The target is an ArsR family transcriptional regulator from Desulfobulbaceae, possibly a single domain of it.

Target sequence (residues written without a prefix): MRIYDLVMKDIADILKGLSEEVRLRLLLLLHRHGELCVCELIGALGLPQSTISRHLAYLKHSGWVTGSRRGAWMHYRLAPNPEPLRREILSALAGEAKNRAEVQQDEVNLALYLQNKTNQERCR

Starting antibody Fv (heavy chain H:, light chain L:, each numbered sequentially): VH: EVKLEESGGGLVQPGGSMKLSCAASGFTFSNYDMNWVRQSPEKGLEWVAEITSRVYIEAIYYAESVKERFTILRDDSKSSVYLQMNSLRAEDTGIYYCSRDPPRSRKYRLGGMDVWGAGTTVTVSS VL: DIQMTQSPTSLSASVGETVTITCRTSENYVVPLTWYQQKQGKSPQVLVYNTNNLADGVPSRFSGSGSGTQYSLKINSLQPEDFGTYYCQHNLRIPKTFGGGTKLEIK

Predicted complex (target, then binder):
């Protein structure tokens, strides 16, 4: 597979995808956990579905994530085969953010959400 | 039939280097996150490093005690994970296991390491 | 870092007894806790994942429970094959951490 050289506008667009706290938190959860559905992301962040869905769409448009429908819910994951720049940026962000209170709380909330059997069935 | 087999351990002097290997078989290696965990009488089990599946954006994490001295690597074409250990110290002595995180599925999400190798012993001593 | 404190450090019990091993976390960390069994000379084996789910092939005399900062592994009707060391672990956040272990000796 050939990797395209990025022009400066492409680099700027990559970074714009991450210039929002909600999108950073969504991306970090997807990086840590692989694939999550919208309801799990709502449970983790505690934000309205419309807000979560809007930011996921932005991340998808900016090339950071991909989505697929399974049953009633969209499921999201990191986009496969990322450019080297995306890999370096995400690695640095994951290292910097891993102990931030917001990221830790999101992980706790996701774990609580997933322990509930009604919620587990909801995202099937 | 799912197996992990470590190798490369032995005796090394403080400040020395050593590379451990872990060969996997019986599963689609590229889909799984892999760990190194070590064990000593003083500290018991201690997680050392993780390298995530390349199916996602690959991430690498280290315990603070080994950061900047150890490097975890994977080679999906050889179904193998490696641990390059530099600037070894006496406290690095122990049995080193490779282990596999569970499949990323709802049933096993956030579960523990479901497959372990038998371990390879590293002794850091004058 | 989330610290994991196991108690007791060691315990002796007879075949047929019921024992409980505890794991306390340094933060209000609920789910998912993993319990491992390590028999002498062997590598760890998962017993319980996500606090209270038995791994495949684990006998029903094992059970896990807990929430918040307090978690337990209970072994009903101890068998000779249950001796060894038991560890709790979390892997929700980095770094992953293990408890100090509980050595179970069967009389």
């Amino acid at each position: 597979m050939r990797i395209y050289d990025l022009v400066m506008k492409d680099i700027a667009d990559i970074l714009k995808g991450l210039s929002e706290e909600v999108r950073l938190r969504l991306l970090l959860l997807l990086h840590r956990h692989g694939e999550l559905c919208v309801c799990e992301l709502i449970g983790a962040l505690g934000l309205p579905q419309s807000t979560i869905s809007r930011h996921l769409a932005y991340l998808k448009h900016s090339g950071w994530v991909t989505g697929s429908r399974r049953g009633a819910w969209m499921h999201y994951r990191l986009a496969p085969n990322p450019e080297p720049l995306r890999r370096e940026i995400l690695s640095a962000l994951a290292g910097e953010a891993k102990n931030r209170a917001e990221v830790q709380q999101d992980e706790v909330n996701l774990a609580l959400y997933l322990q509930n059997k009604t919620n587990q069935e909801r995202c099937r | 039939e799912v197996k992990l087999e470590e190798s490369g351990g032995g005796l090394v002097q403080p400040g020395g280097s050593m590379k451990l290997s872990c060969a996997a078989s019986g599963f689609t290696f590229s889909n799984y996150d892999m760990n190194w965990v070590r064990q000593s009488p003083e500290k018991g089990l201690e997680w050392v490093a993780e390298i995530t599946s390349r199916v996602y954006i690959e991430a690498i994490y280290y315990a603070e005690s080994v950061k900047e001295r150890f490097t975890i690597l994977r080679d999906d074409s050889k179904s193998s994970v490696y641990l390059q250990m530099n600037s070894l110290r006496a406290e690095d002595t122990g049995i080193y296991y490779c282990s596999r995180d569970p499949p990323r599925s709802r049933k096993y999400r956030l579960g523990g390491m479901d497959v372990w190798g038998a371990g390879t012993t590293v002794t850091v001593s004058s | 870092d989330i610290q994991m404190t196991q108690s007791p450090t060691s315990l002796s019990a007879s075949v047929g007894e019921t024992v409980t091993i505890t794991c306390r976390t340094s933060e209000n960390y609920v789910v998912p806790l993993t319990w491992y069994q390590q028999k002498q000379g062997k590598s760890p084996q998962v017993l319980v994942y996500n606090t209270n789910n038995l791994a495949d092939g684990v006998p029903s005399r094992f059970s896990g429970s807990g929430s918040g900062t307090q978690y337990s592994l209970k072994i009903n009707s101890l068998q000779p094959e249950d001796f060894g060391t038991y560890y709790c672990q979390h892997n929700l956040r980095i770094p992953k951490t293990f408890g100090g272990g509980t050595k179970l000796e069967i009389k």

All structures and effects described here come from computation, and none has been measured experimentally.

## Variant 1: H:Tyr56

What happens on changing H:tyrosine 56 to leucine in CDR-H2? The change is predicted to be damaging, so the starting design remains the reference. The tyrosine lies against Gly34 and Arg77, whereas the leucine variant cannot be placed reliably on the target. A flat ring may suit the surface around a glycine better than a branched side chain does.

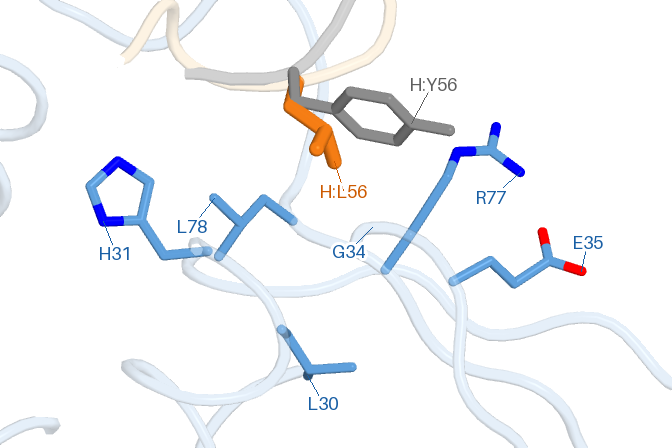
H:tyrosine 56 to leucine near Gly34 and Arg77, with the old side chain gray, the new one orange and target residues blue. Only one of the repeated predictions is pictured each time, with dashes for its possible hydrogen bonds; a bond that most other predictions lack is treated as absent in the text.

## Variant 2: H:Ile57

How does H:isoleucine 57 to valine, in the same loop, fare? Predicted affinity increases greatly, and this variant becomes the reference. Valine keeps the backbone hydrogen bond to His31 and the contacts with Arg87 and Leu90, trading Leu78 and Pro82 for Ser91. Elsewhere, H:Tyr61 and H:Arg104 gain hydrogen bonds to the backbones of Ala94 and Arg32, while L:Leu92 leaves Glu107. Removing a methyl group may let the loop settle more comfortably against the target's helices.

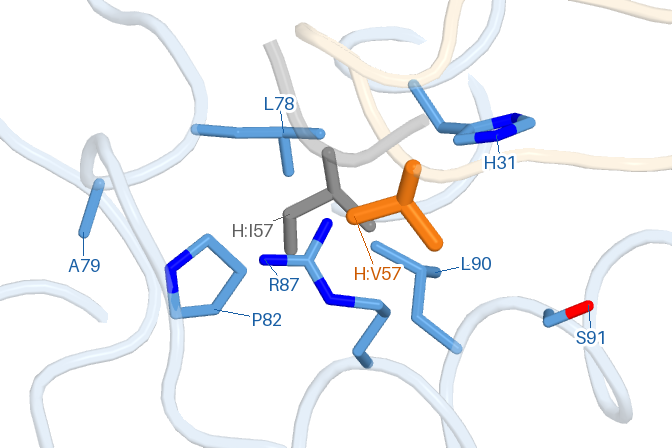
H:isoleucine 57 to valine beside His31, Arg87, Leu90 and Ser91.

## Variant 3: H:Leu110 and L:Asn91

What follows from pairing H:leucine 110 to threonine in CDR-H3 with L:asparagine 91 to glutamate in CDR-L3? The variant is a far poorer predicted binder. Leucine rests on Ala111 and Leu114, but the smaller, polar threonine finds no lasting partner. Glutamate retains the backbone hydrogen bond to Arg32. The binder shifts, and H:Tyr56 loses His31 and Gly34. Lost hydrophobic contact is a plausible cause, although the added charge could also contribute.

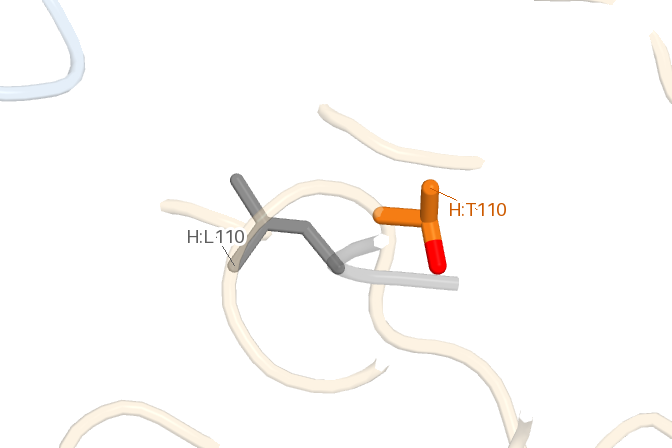
H:leucine 110 to threonine, with the old binder laid onto the new pose and no target residue near enough to draw.

## Variant 4: H:Arg104 and L:Asn53

What is the effect of H:arginine 104 to leucine in CDR-H3 together with L:asparagine 53 to leucine in CDR-L2? The pair is predicted to weaken binding greatly. Arginine hydrogen-bonds to the backbones of His31 and Arg32. Its replacement still meets His33 and Gly34 but has no side-chain donors, and H:Tyr56 and H:Val57 also lose their bonds to His31. The light-chain position only grazes the target with either residue, so suspicion falls on the heavy-chain change.

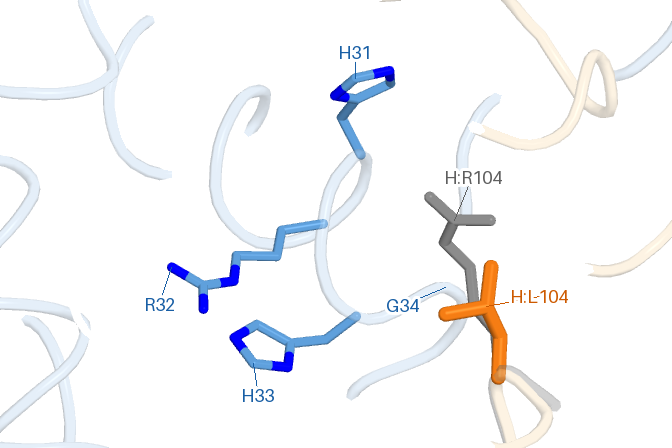
H:arginine 104 to leucine beside His31, Arg32, His33 and Gly34.

## Variant 5: H:Thr52 and H:Arg104

What about H:threonine 52 to glycine in CDR-H2 with H:arginine 104 to valine? This variant scores far below the reference. Its placement is too uncertain for new contacts to be read. Valine cannot supply arginine's hydrogen bonds, and although the threonine only brushes His31, glycine might loosen its loop. The two effects cannot be separated.

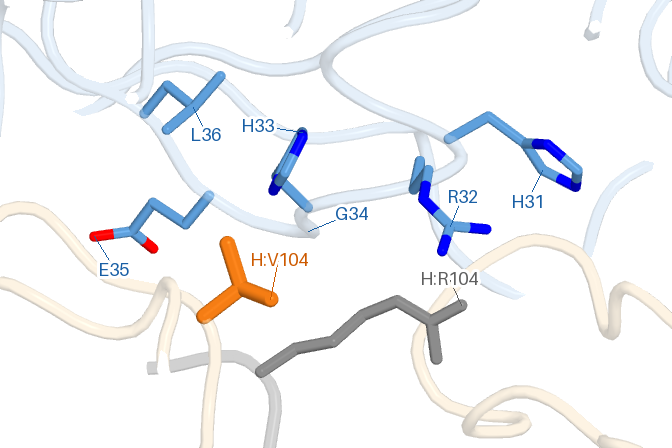
H:arginine 104 to valine near the target segment from His31 to Leu36.

## Variant 6: H:Leu110 and L:Arg93

How does the design respond to H:leucine 110 to phenylalanine plus L:arginine 93 to leucine in CDR-L3? The combination is predicted to be advantageous and becomes the reference, retaining H:Val57. Phenylalanine keeps Ala111 and exchanges Leu114 for His33, whose ring is a natural partner for an aromatic group. The new leucine gives up Asn99 and a hydrogen bond to Gln104, lying instead along Gln104 and Glu107.

L:Val30 gains Gln115 and L:Leu92 regains Glu107, while the hydrogen bonds gained in variant 2 disappear. Better nonpolar packing may outweigh those losses, but neither change can take the credit alone.

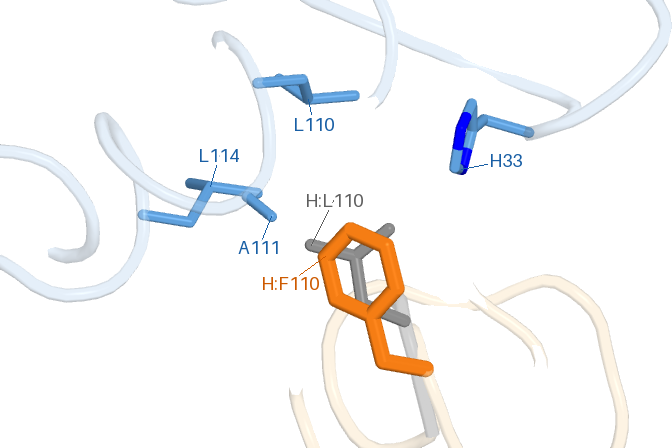
H:leucine 110 to phenylalanine among the target's His33, Leu110, Ala111 and Leu114.

## Variant 7: H:Phe110 and L:Leu93

What comes of H:phenylalanine 110 to tyrosine with L:leucine 93 to phenylalanine? The pair is predicted to be tolerated, with no gain, and the reference stands. Tyrosine meets His33 and Ala111 as before, suggesting that its hydroxyl fits but adds little. The light-chain ring keeps Gln104 and loses Glu107.

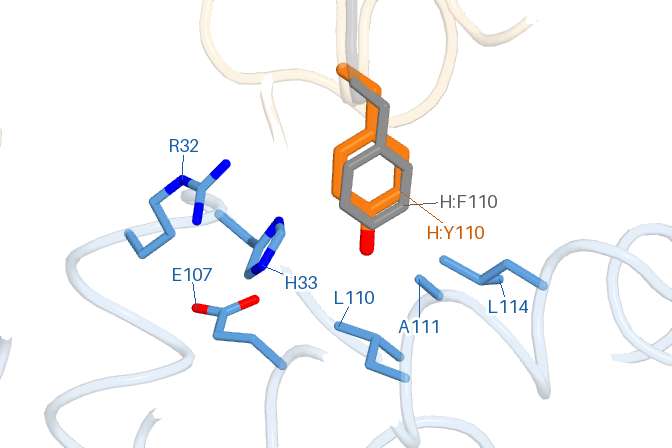
H:phenylalanine 110 to tyrosine near His33 and Ala111.

## Variant 8: H:Arg104

What does H:arginine 104 to leucine do on its own? Predicted affinity decreases sharply. In this reference, arginine bonds to the His31 backbone and lies against His33 and Gly34, which leucine merely skims. H:Tyr56 again loses His31 and Gly34. This change is thus sufficient for a large loss, probably because the long hydrogen-bond donor both anchors CDR-H3 and helps position CDR-H2.

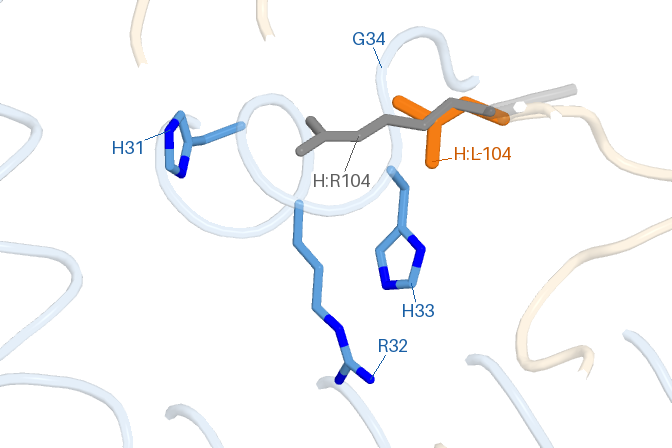
H:arginine 104 to leucine next to His31, His33 and Gly34.

## Variant 9: H:Arg54 and L:Tyr29

Where do H:arginine 54 to lysine in CDR-H2 and L:tyrosine 29 to serine in CDR-L1 leave the design? It scores level with the reference. Lysine keeps the backbone hydrogen bond to Arg87 without arginine's close approach of like charges or its packing. Serine largely gives up Val108, but neighbouring L:Val30 picks up Ala111 and Leu112, perhaps compensating.

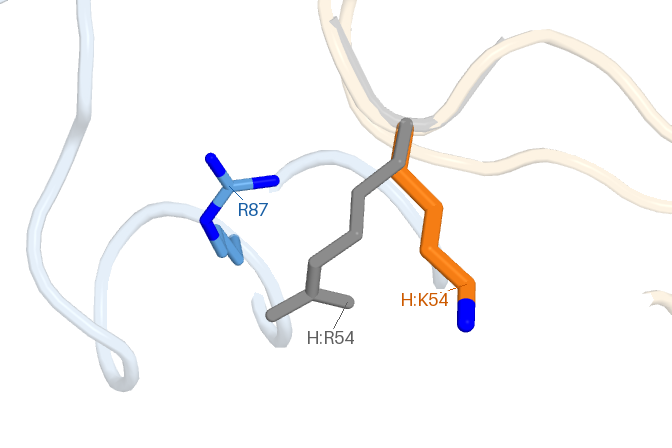
H:arginine 54 to lysine beside Arg87.

## Variant 10: H:Arg106 and L:Leu93

What results from H:arginine 106 to lysine in CDR-H3 alongside L:leucine 93 to phenylalanine? Predicted affinity is essentially unchanged. Lysine preserves the salt bridge to Glu40 and bonds to the Cys123 backbone. It loses arginine's hydrogen bond to His75 but also its proximity to positively charged Arg70, a trade that may balance out. Phenylalanine again contacts only Gln104.

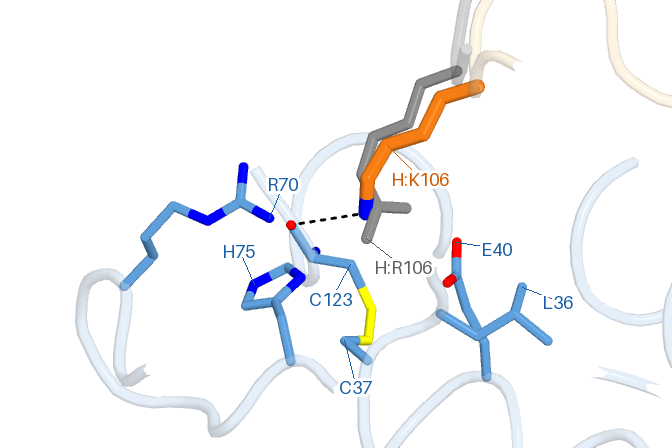
H:arginine 106 to lysine near Glu40, Arg70, His75 and Cys123.

## Variant 11: L:Leu93

And L:leucine 93 to phenylalanine by itself? It is predicted to be neutral. The ring retains Gln104 and drops Glu107, while L:Leu92 gains Val108 and L:Asn91 adds a hydrogen bond to Arg32. This helix face appears to accept either hydrophobic shape, so the accompanying changes in variants 7 and 10 were probably near neutral too.

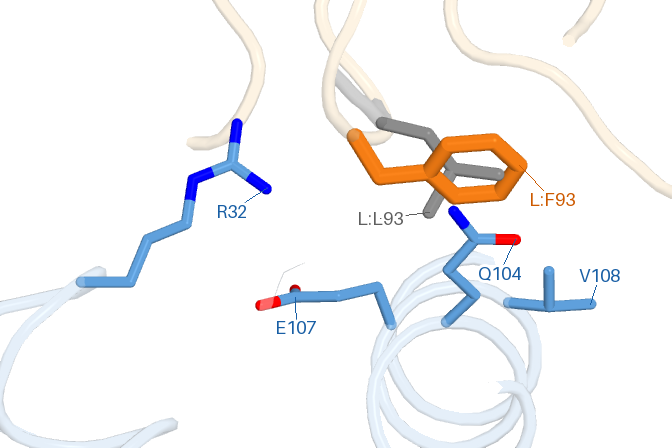
L:leucine 93 to phenylalanine near Gln104, Glu107 and Val108.

## Variant 12: L:Val30 and L:Leu93

How does L:valine 30 to glutamine in CDR-L1 combine with L:leucine 93 to phenylalanine? The variant is neither a better nor a poorer predicted binder. Where valine simply touches Gln115, glutamine makes a backbone hydrogen bond to it and reaches Leu112. Phenylalanine now meets Gln104 and Val108. The extra contacts bring no net benefit, for reasons the structure leaves unclear.

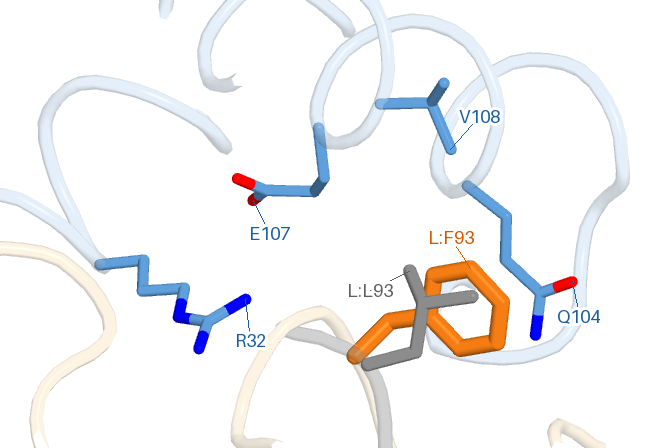
L:leucine 93 to phenylalanine beside Arg32, Gln104 and Val108.

## Variant 13: H:Arg109

What happens with H:arginine 109 to tryptophan in CDR-H3? The change is predicted to be tolerated, without improving on the reference. Arginine forms a salt bridge with Glu40 and bonds to the Glu35 backbone. Tryptophan instead bonds to the His33 backbone and spreads across His33, Leu36, Glu40 and the target's Leu110 and Leu114. Hydrophobic burial seems to repay the lost charge pairing.

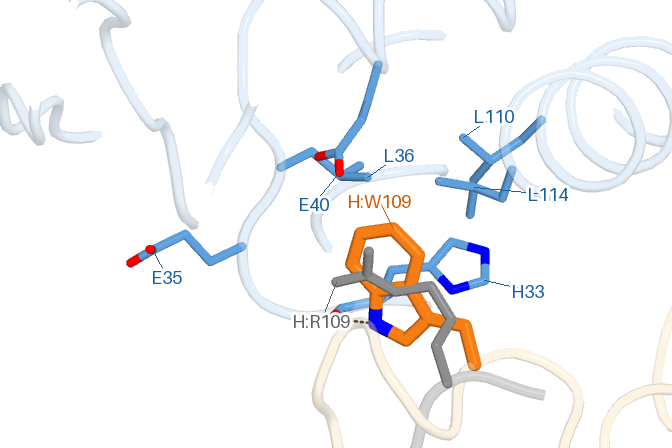
H:arginine 109 to tryptophan among the target's His33, Leu36, Glu40, Leu110 and Leu114.

## Variant 14: H:Asp114

What is the effect of H:aspartate 114 to alanine in CDR-H3? The variant scores on a par with the reference. Neither residue makes a persistent contact with the target, which probably explains why removing the charge matters so little.

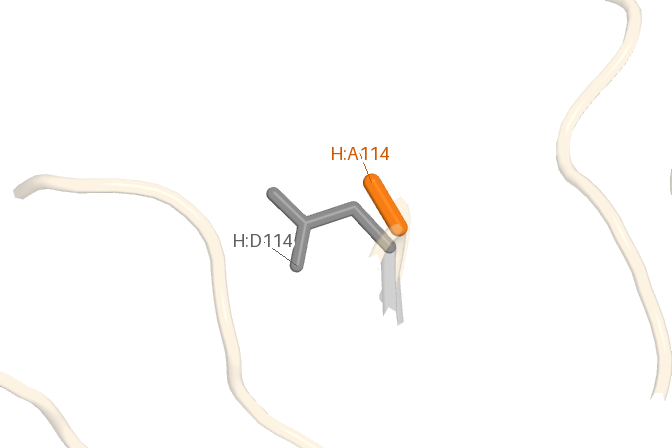
H:aspartate 114 to alanine, with no target residue close enough to show.

## Variant 15: H:Arg54

How does H:arginine 54 to glycine fare? Predicted affinity holds steady. Packing against Arg87 disappears along with the nearby like charge, while the backbone hydrogen bond survives. Since arginine, lysine and glycine all make that bond, the main chain appears to be what counts here.

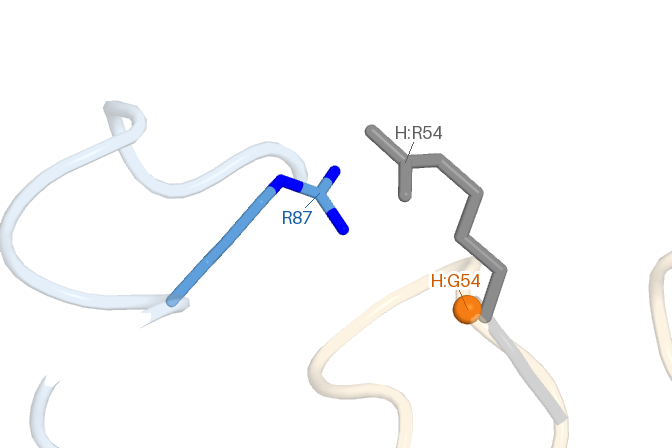
H:arginine 54 to glycine next to Arg87.

## Variant 16: H:Arg106 and L:Ile94

What follows from H:arginine 106 to glutamine with L:isoleucine 94 to valine in CDR-L3? Together they are predicted to be neutral. Glutamine only brushes Glu40 and Lys117, forfeiting the salt bridge and the His75 bond, while valine keeps isoleucine's contact with Lys98. The salt bridge looks dispensable, perhaps because repulsion from Arg70 goes with it and H:Arg109 gains contacts with His33 and Leu114.

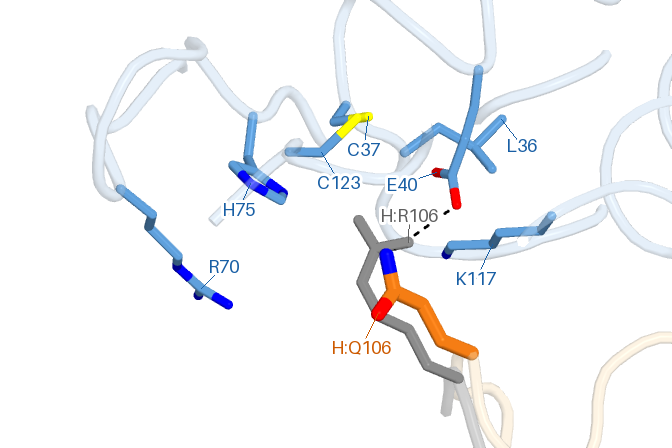
H:arginine 106 to glutamine near Glu40, Arg70, His75 and Lys117.

## Variant 17: L:Val30

What does L:valine 30 to leucine do? It is predicted neither to strengthen nor to weaken binding. The longer side chain keeps Gln115 and adds Ala111. As with glutamine, greater reach along this helix seems to be accommodated without reward.

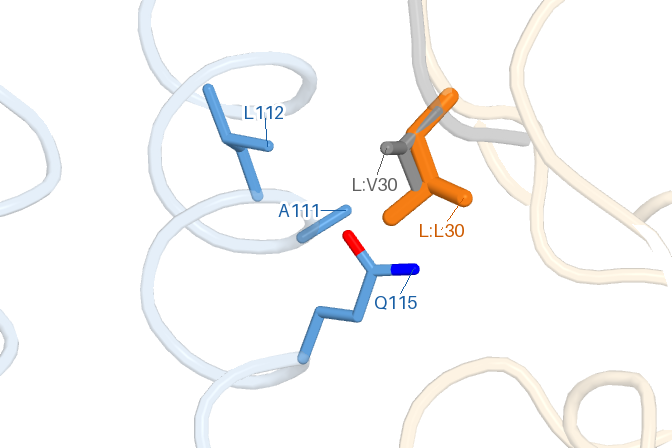
L:valine 30 to leucine beside Ala111, Leu112 and Gln115.

## What this target wants

The best design is variant 6, which carries H:isoleucine 57 to valine, H:leucine 110 to phenylalanine and L:arginine 93 to leucine. It is a far better predicted binder than the start, and its interface is modelled with confidence.

Final sequence: VH: EVKLEESGGGLVQPGGSMKLSCAASGFTFSNYDMNWVRQSPEKGLEWVAEITSRVYVEAIYYAESVKERFTILRDDSKSSVYLQMNSLRAEDTGIYYCSRDPPRSRKYRFGGMDVWGAGTTVTVSS VL: DIQMTQSPTSLSASVGETVTITCRTSENYVVPLTWYQQKQGKSPQVLVYNTNNLADGVPSRFSGSGSGTQYSLKINSLQPEDFGTYYCQHNLLIPKTFGGGTKLEIK

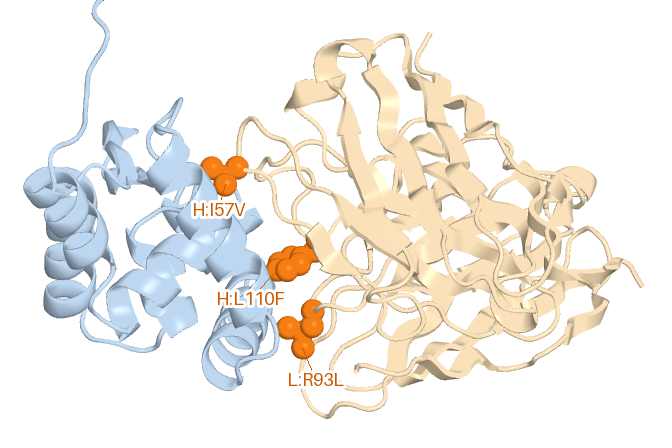
The whole final complex, with the target pale blue, the binder pale orange and side chains that differ from the start as orange spheres.

The predictions favor a firm hold on the target's His31 to Gly34 segment. That means arginine at H:104 to bond to the backbone, tyrosine at H:56 against Gly34, and compact valine at H:57 beside Arg87, Leu90 and Ser91. They also favor an aromatic ring at H:110 against His33 and Ala111, together with a hydrophobic residue at L:93 along Gln104.

There is more freedom at H:54, H:106, H:114, L:29, L:30 and L:94, and H:109 accepts either charge pairing or broad aromatic packing. The predictions argue against aliphatic replacements for H:Arg104, leucine at H:56, and threonine at H:110 combined with glutamate at L:91.